# Design notes: an antibody Fv against a DUF2004 domain-containing protein from Bacteroidota

Target, a DUF2004 domain-containing protein: MGLFSLFKKPVIVQDDLFGRLQFIDSKDPSNNYFEGAGFFEPTQCDTEYLIQADIEGPTDEQRQFYLDLQANFEQYVEKITPLIEGEFQNWREDFKITNFTEEFTLVCITIPRQDTYPLIWDMAFTTIHDLDHHVTIDFIGKEPNGVLIDG

Starting antibody, VH and VL, each numbered sequentially along its chain: VH: EVQLVESGGGVVQPGRSLRLSCAASGFFFSFHDMHWVRQAPGKGPEWVAVIRFGSNKTHSADSVKGRFTISRDNSFNTLYLQMNSLGPEDTAVYYCARKHFLGALWRSNTALYFWGQGTLVTVSS VL: QSVLTQPPSVSGAPGQRVTISCTGSSSNIGAGNSVHWYQQLPGRAPKLLIFDNNISFSGVPDRFSGSKSGTSASLAITGLQTEDEAYYYCQSWDSSGSRLVFGGGTKVTVL

Predicted starting complex, target first:
Amino acid sequence: MGLFSLFKKPVIVQDDLFGRLQFIDSKDPSNNYFEGAGFFEPTQCDTEYLIQADIEGPTDEQRQFYLDLQANFEQYVEKITPLIEGEFQNWREDFKITNFTEEFTLVCITIPRQDTYPLIWDMAFTTIHDLDHHVTIDFIGKEPNGVLIDG
Amino acid sequence: EVQLVESGGGVVQPGRSLRLSCAASGFFFSFHDMHWVRQAPGKGPEWVAVIRFGSNKTHSADSVKGRFTISRDNSFNTLYLQMNSLGPEDTAVYYCARKHFLGALWRSNTALYFWGQGTLVTVSS
Amino acid sequence: QSVLTQPPSVSGAPGQRVTISCTGSSSNIGAGNSVHWYQQLPGRAPKLLIFDNNISFSGVPDRFSGSKSGTSASLAITGLQTEDEAYYYCQSWDSSGSRLVFGGGTKVTVL
């Protein structure tokens, strides 16, 4: 029946670093990804991640990307803070971030395929300063490229 | 595996109330907007309400505004729909649903990929 | 009545092509908002078939395709098979009402 071909059982894999992952596939394999979640040490909060990958699972390069992000998170915070402040100063001229990890929670990381450089990826945050919106930072390589406040 | 399981449906008389629940698992519930969608017999789906992550701000369809209240308990990964002043026009299967995508690069802001199996509410004299 | 308009039914013989239209307005599809398509069998929840106008999952047969133009969208099924008999719904965002909107559904019948 056509229903059964469209309702294939979910493909679930277990990754040593990322834990339990659900595979989401598309006709165009470039849209394939895993959805998962885990504890993000720098913010002491749970975070979801979307890992752009084929059914064989995340690559070692993607695992290293995530570990490097955790290890260097403070450096990313230093780079993104002035961009976020600039966006919020459109509504509150004297807005400043005084303690990033108390004021922002990382809720999603998109982990890109490691086959085309520079890497294009993003992080999305919730914030105590705007409960209705995510703050999304897109990156080119290690450099923030833009801020989107959207929810 | 992402799972959504609705409960609380049943047969009620006009003017009465019901509270629906949706148990969520397999994802971090608190990070997602959650939706109720209903489908009357023989009709297409009708969006009912959303509760936003974080703020828990809500928005609902004009047809239920003032009568239905969506809420959530992130500690128990549970979505609720309190339905007051029910009428025959509220007879439907009620689904909880979650959007396809969270991250900016892969936003399908409006597609509902994950659905529960639904719970039937019948409003009948 | 539904915000998005679909024909109530379409039919075709096995192997034929059928199309399902989804007509919206300037506040939804015409505002540039994406269209999504769902398949539903009796007693089951709707299942997302195609999202963002034309992106489908690998489990969806190649004979299903979506398109959008102006204020309207279309789902095409080529090489119609008996298992394609189901209800199909379109869905989009309505900017004026700040809400999700669905079509009334189209029953595809395989003759």

Both the structures and the binding outcomes below were computed, the outcomes being read from the interfaces of predicted structures; nothing was measured.

1. The first design carried VH F31T/VL S58N. In the starting antibody, the reference here, VH F31 lay against target D46, T47, E48 and V107. VL S58 hydrogen-bonded to D25 through both backbone and side chain, and also touched S26. The double edit was predicted to bind worse, so the reference stayed. The model did not place either new side chain reliably, so its contacts cannot be read. Threonine is smaller than phenylalanine and has no ring, which probably left the target surface near V107 less well covered, but the share owed to S58N is unknown.

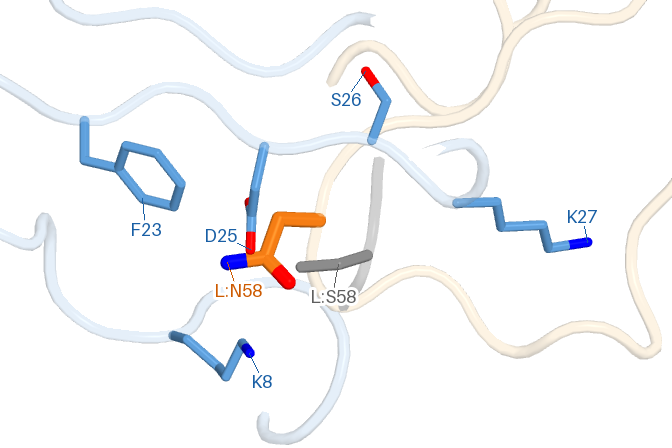
VL S58N laid onto the earlier design's pose, with the old side chain in gray, the new one in orange and target residues K8, F23, D25, S26 and K27 in blue. In every panel, a dashed line is a polar contact in that particular model; some don't hold up in repeat predictions, and the text doesn't count them.

2. The next design combined VH R107F/VL F57I. R107 had no lasting contact with the target, and VL F57 only grazed I24, D25, S26 and K27. The pair was predicted to bind about as well as the reference, which was kept. F107 now lay against target N31 and Y33, while VL I57 still only grazed its surroundings, with L6 replacing I24. Elsewhere, the backbone hydrogen bond from VH L105 to D122 disappeared. That loss may have offset the new aromatic contact.

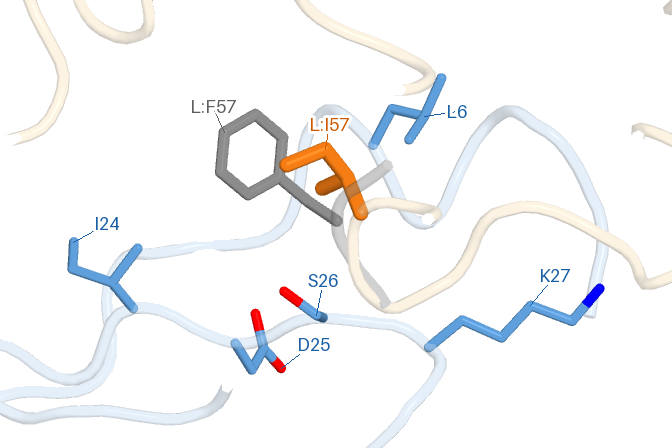
VL F57I beside target residues L6, I24, D25, S26 and K27.

3. Three VH edits came together: K57Y/N109S/Y113G. K57 formed a salt bridge with target D132 and lay against it, N109 touched nothing consistently, and Y113 rested on I24. Predicted binding was essentially unchanged, and the reference stood. Y57 kept its packing against D132 and gained a backbone hydrogen bond to it, but S109 and G113 made no lasting contact. The pose moved: R52 and F53 gained contact with D132, and F53 also reached L131, while E1 lost P10, V2 lost its backbone bond to Q22 and S55 lost its packing on L131. Losing the lysine's charge was probably balanced by these other changes.

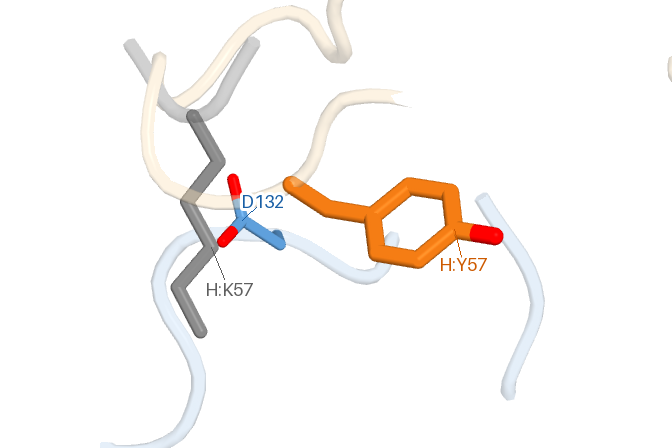
VH K57Y beside target residue D132.

4. This design paired VH R107H/Y113M. In the reference, R107 had no stable partner on the target and Y113 sat against I24. The edits were predicted neither to improve nor to impair binding, and the reference was retained. Neither H107 nor M113 was placed with confidence, so the contacts offer no explanation.

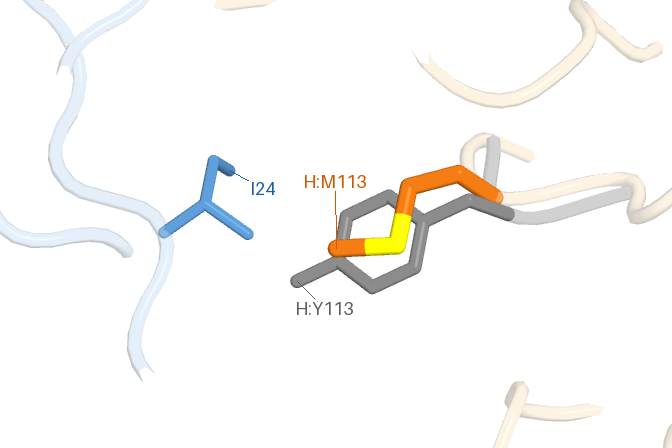
VH Y113M beside target residue I24.

5. One edit was made in each chain: VH N56T/VL S56Q. VH N56 had no steady partner. VL S56 lay against target K27 and shared a backbone-to-backbone hydrogen bond with it. This design was predicted to bind better and became the new reference, carrying both edits forward. T56 packed against L131 and hydrogen-bonded to D132; VL Q56 still covered K27 but without the backbone bond. Nearby, F53 gained L131 and D132, and G54 formed a backbone pair with L131. In exchange, S55 lost L131, K57 lost its salt bridge with D132, and VL K47 lost a hydrogen bond to the backbone of L6. Threonine's small size and hydroxyl probably suited the L131–D132 corner, though the contribution of S56Q was not separated.

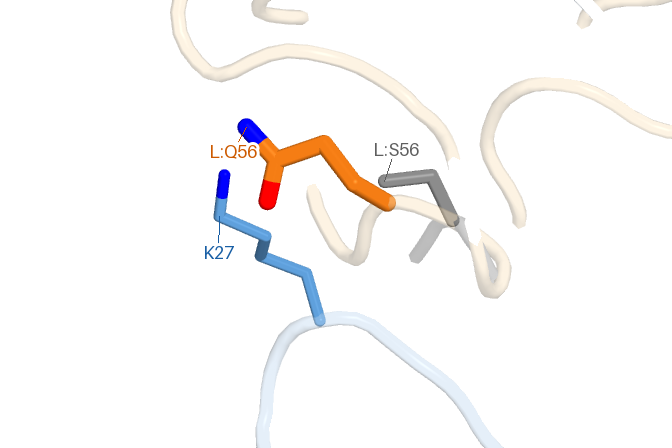
VL S56Q beside target residue K27.

6. Two neighboring VH positions changed in F53S/T56R. F53 was now in contact with target T126, L131, D132, H133 and H134, while T56 covered L131 and hydrogen-bonded to D132. The edits were predicted to impair binding, and the reference did not change. Neither new side chain had a dependable position. Serine cannot replace the broad aromatic surface of phenylalanine, a likely part of the loss, but the effect of T56R cannot be told apart from it.

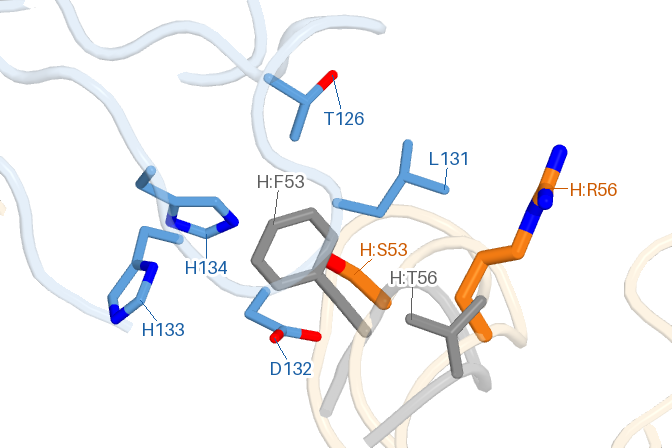
VH F53S/T56R beside target residues T126, L131, D132, H133 and H134.

7. The VH edits here were R52Y/L102P. R52 hydrogen-bonded to the backbone of target D132, formed a salt bridge with D150 and lay against G151; L102 packed on C108. Together the edits were predicted to destabilize the complex strongly, so the reference held. Neither replacement was modelled with confidence. Proline restricts the backbone and may have disturbed the CDR-H3 loop, but this design cannot separate that from the change at R52.

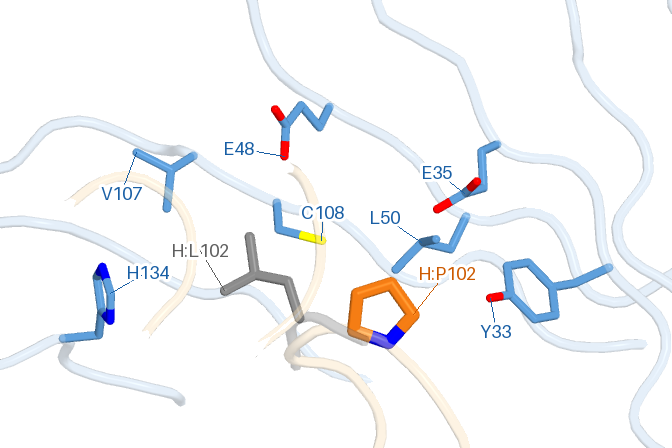
VH L102P beside target residues Y33, E35, E48, L50, V107, C108 and H134.

8. This design joined VH F31Y/Y113R. F31 lay against target D46, T47, E48 and V107 and made a backbone hydrogen bond to H134; Y113 rested on I24. The pair was predicted to bind far better, and both edits entered the new reference. Y31 kept V107 and the backbone bond to H134, and its side chain hydrogen-bonded to the backbone of D46. R113 formed a salt bridge with E35. The pose shifted, bringing VL R44 to F4, S58 to I24 and V60 to F7, while VH A104 lost T136 and W106 lost L50. The added hydroxyl and the opposite charge facing E35 are both plausible causes, not separated here.

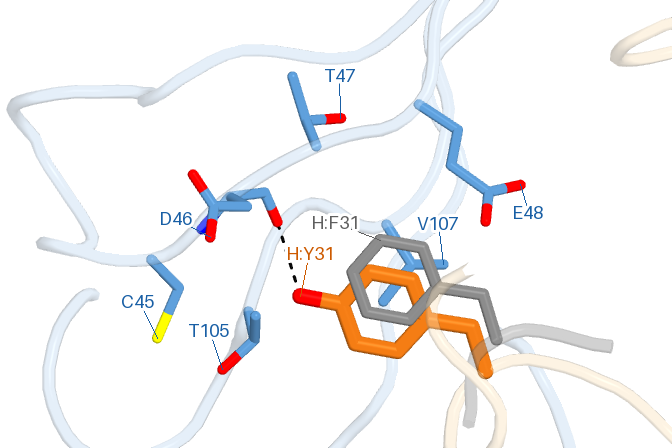
VH F31Y beside target residues C45, D46, T47, E48, T105 and V107.

9. Three edits were combined: VH L102V/R107N and VL F57V. Neither L102 nor R107 touched the target consistently in the reference, and VL F57 only brushed D25. Even so, the design was predicted to bind far worse, and the reference remained in place. None of the new side chains was positioned reliably. With so little contact to lose at these positions, the interface does not explain the size of the drop.

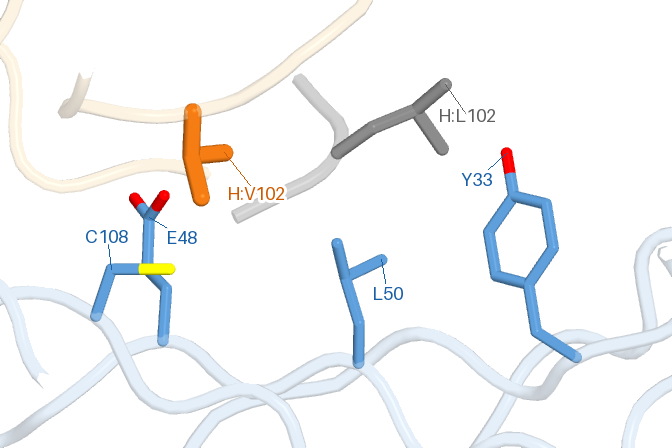
VH L102V laid onto the earlier design's pose, beside target residues Y33, E48, L50 and C108.

10. The VH edits were F27H/F53W/G54A. F27 had no stable contact, F53 covered target T126, L131, D132, H133 and H134, and G54 paired backbone-to-backbone with L131. The combination was predicted to destabilize the complex, leaving the reference as before. H27 still touched nothing consistently. W53 kept T126, L131 and H134 and hydrogen-bonded to the backbone of H133, but lost its packing on D132. A54 lay against L131 without the former backbone bond. R52 also lost its bond to the backbone of D132, and VL R44 lost F4. The larger tryptophan may have fitted less well, but no single edit can be blamed.

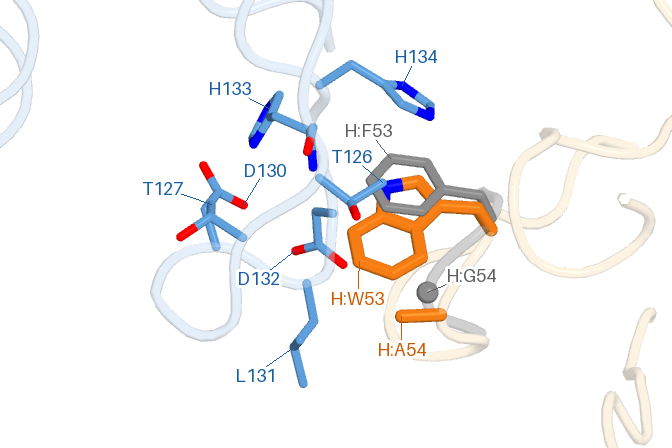
VH F53W/G54A beside target residues T126, T127, D130, L131, D132, H133 and H134.

11. VH F53Y/L102I followed. F53 had the same broad contact with target T126, L131, D132, H133 and H134, and L102 had no lasting partner. Predicted binding stayed level, and the reference was kept. Y53 retained most of that packing, except on D132, and its side chain hydrogen-bonded to the backbone of T127, D130 and H133. I102 reached V107, C108 and H134. T56 also gained L131, and VL S58 exchanged I24 for a backbone pair with D25. Why these added contacts brought no predicted gain is unclear.

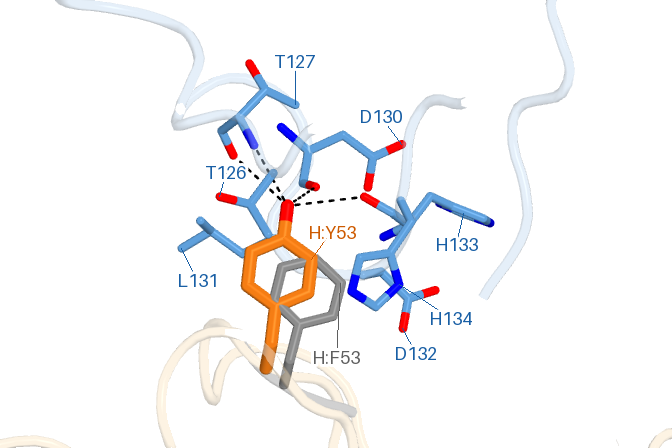
VH F53Y beside target residues T126, T127, D130, L131, D132, H133 and H134.

12. Here VH F53Y was joined by K57Y. F53 covered the same target residues as before, and K57 packed against D132 with a backbone hydrogen bond to it. The design was predicted to bind about equally well, so the reference was unchanged. Y53 kept all the packing of F53 and added side-chain hydrogen bonds to the backbone of T127, D130 and H133. Y57 reproduced the lysine's contacts, and Y31 gained T105. The like-for-like contacts at position 57 may explain why that edit cost little.

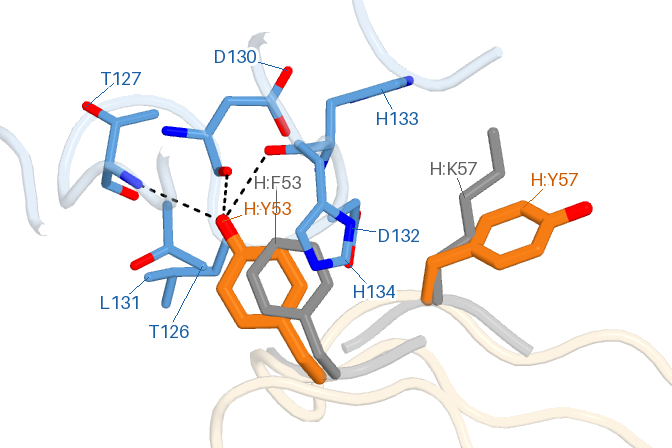
VH F53Y/K57Y beside target residues T126, T127, D130, L131, D132, H133 and H134.

13. Three VH edits were made: F28L/T56S/F101L. F28 lay against target A37, D46 and E48, T56 hydrogen-bonded to D132 through backbone and side chain, and F101 packed on L50. No real change in binding was predicted, and the reference carried on. L28 gave up A37 but kept D46 and E48, S56 kept only its side-chain bond to D132, and L101 still covered L50. VL L41 gained L3, and VL E83 gained M1. The replacements preserved hydrophobic character at 28 and 101 and a hydroxyl at 56, which probably limited the effect.

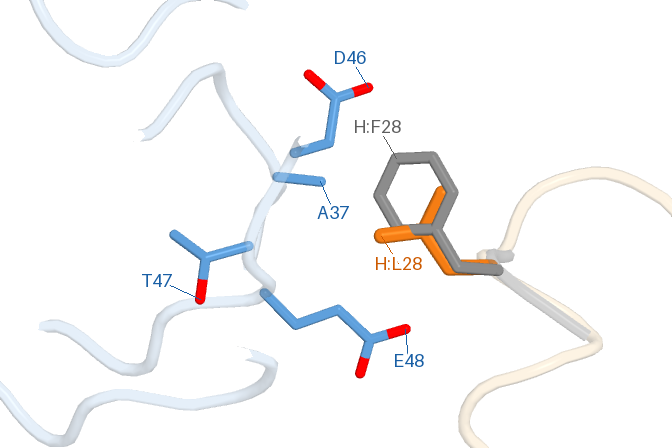
VH F28L beside target residues A37, D46, T47 and E48.

14. The next VH set was Y31I/F53Y/A104S. Y31 hydrogen-bonded to the backbone of target D46, packed on V107 and made a backbone bond to H134. F53 held its usual patch, and A104 just grazed D122. This design was predicted to impair binding severely, and the reference stayed. I31 kept V107 and H134 but lost D46. Y53 packed on T126, L131 and H134 and hydrogen-bonded to the backbone of D130 and H133, while S104 bonded to D122. L105 gained T110, but T56 and K57 lost hydrogen bonds to D132. Isoleucine has no hydroxyl to replace tyrosine's polar contact, a likely contributor, though the edits were not separated.

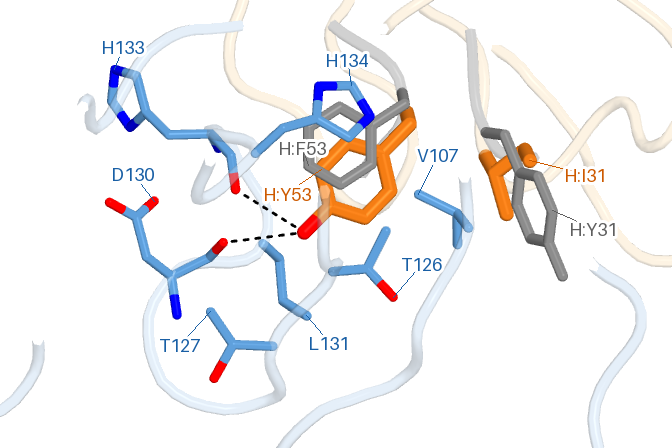
VH Y31I/F53Y beside target residues V107, T126, T127, D130, L131, H133 and H134.

15. The last design carried VH R52G/F53Y/L102I. R52 hydrogen-bonded to the backbone of target D132, packed on D132 and formed a salt bridge with D150. F53 covered T126, L131, D132, H133 and H134, and L102 had no consistent contact. The design was predicted to bind better, and all three edits were adopted. G52 only skimmed D132. Y53 kept the full patch and hydrogen-bonded to the backbone of T127, D130 and H133, and I102 packed on V107, C108 and H134. Design 11 had tested F53Y/L102I against the same reference without a predicted gain, so R52G appears to make the difference in this setting. The contacts do not show why losing the arginine's bonds should help.

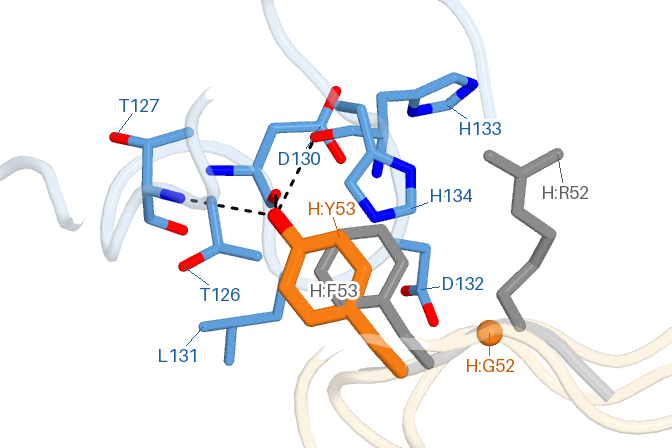
VH R52G/F53Y beside target residues T126, T127, D130, L131, D132, H133 and H134.

Design 15 was the overall best, predicted to bind far better than the starting antibody. It combined VH F31Y/R52G/F53Y/N56T/L102I/Y113R with VL S56Q.

Final antibody, VH and VL: VH: EVQLVESGGGVVQPGRSLRLSCAASGFFFSYHDMHWVRQAPGKGPEWVAVIGYGSTKTHSADSVKGRFTISRDNSFNTLYLQMNSLGPEDTAVYYCARKHFIGALWRSNTALRFWGQGTLVTVSS VL: QSVLTQPPSVSGAPGQRVTISCTGSSSNIGAGNSVHWYQQLPGRAPKLLIFDNNIQFSGVPDRFSGSKSGTSASLAITGLQTEDEAYYYCQSWDSSGSRLVFGGGTKVTVL

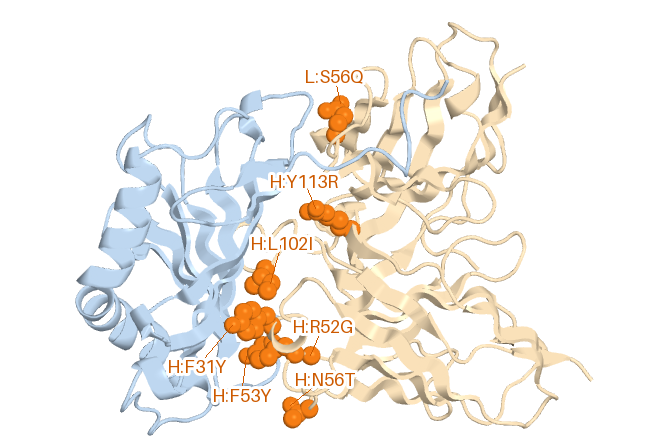
The whole final complex, with the target in pale blue, the antibody in pale orange and the side chains that differ from the start as orange spheres.

What this target wants from a binder, as far as the predictions go, is centered on VH. At position 31 they favor tyrosine, an aromatic ring with a hydroxyl, beside V107 and the backbone of D46; threonine and isoleucine both appeared in weaker designs. Position 53 calls for a broad aromatic side chain over T126, L131 and H134. Phenylalanine and tyrosine both served, while serine and tryptophan occurred in weaker combinations.

At 56, a small hydroxyl side chain suits D132: threonine was carried forward and serine was tolerated, whereas arginine came with a loss. Position 57 accepted lysine or tyrosine. Arginine at 113 is favored for its charge opposite E35, though its gain arrived together with F31Y. Positions 28 and 101 need hydrophobic side chains, and leucine sufficed at both.

Glycine at 52 is favored alongside Y53 and I102, so a salt bridge there is not essential. Isoleucine at 102 fits beside V107 and C108; valine and proline are riskier, having appeared only in much weaker combinations. Glycine at 54 is the safer choice, since its backbone pairs with L131 and the alanine design was weaker.

In VL, glutamine at 56 can cover K27, and serine at 58 is best left to bond with D25, though neither edit was tested alone. The predictions advise against trimming the aromatic contacts at VH 31 and 53, and against assuming that every added contact brings a gain.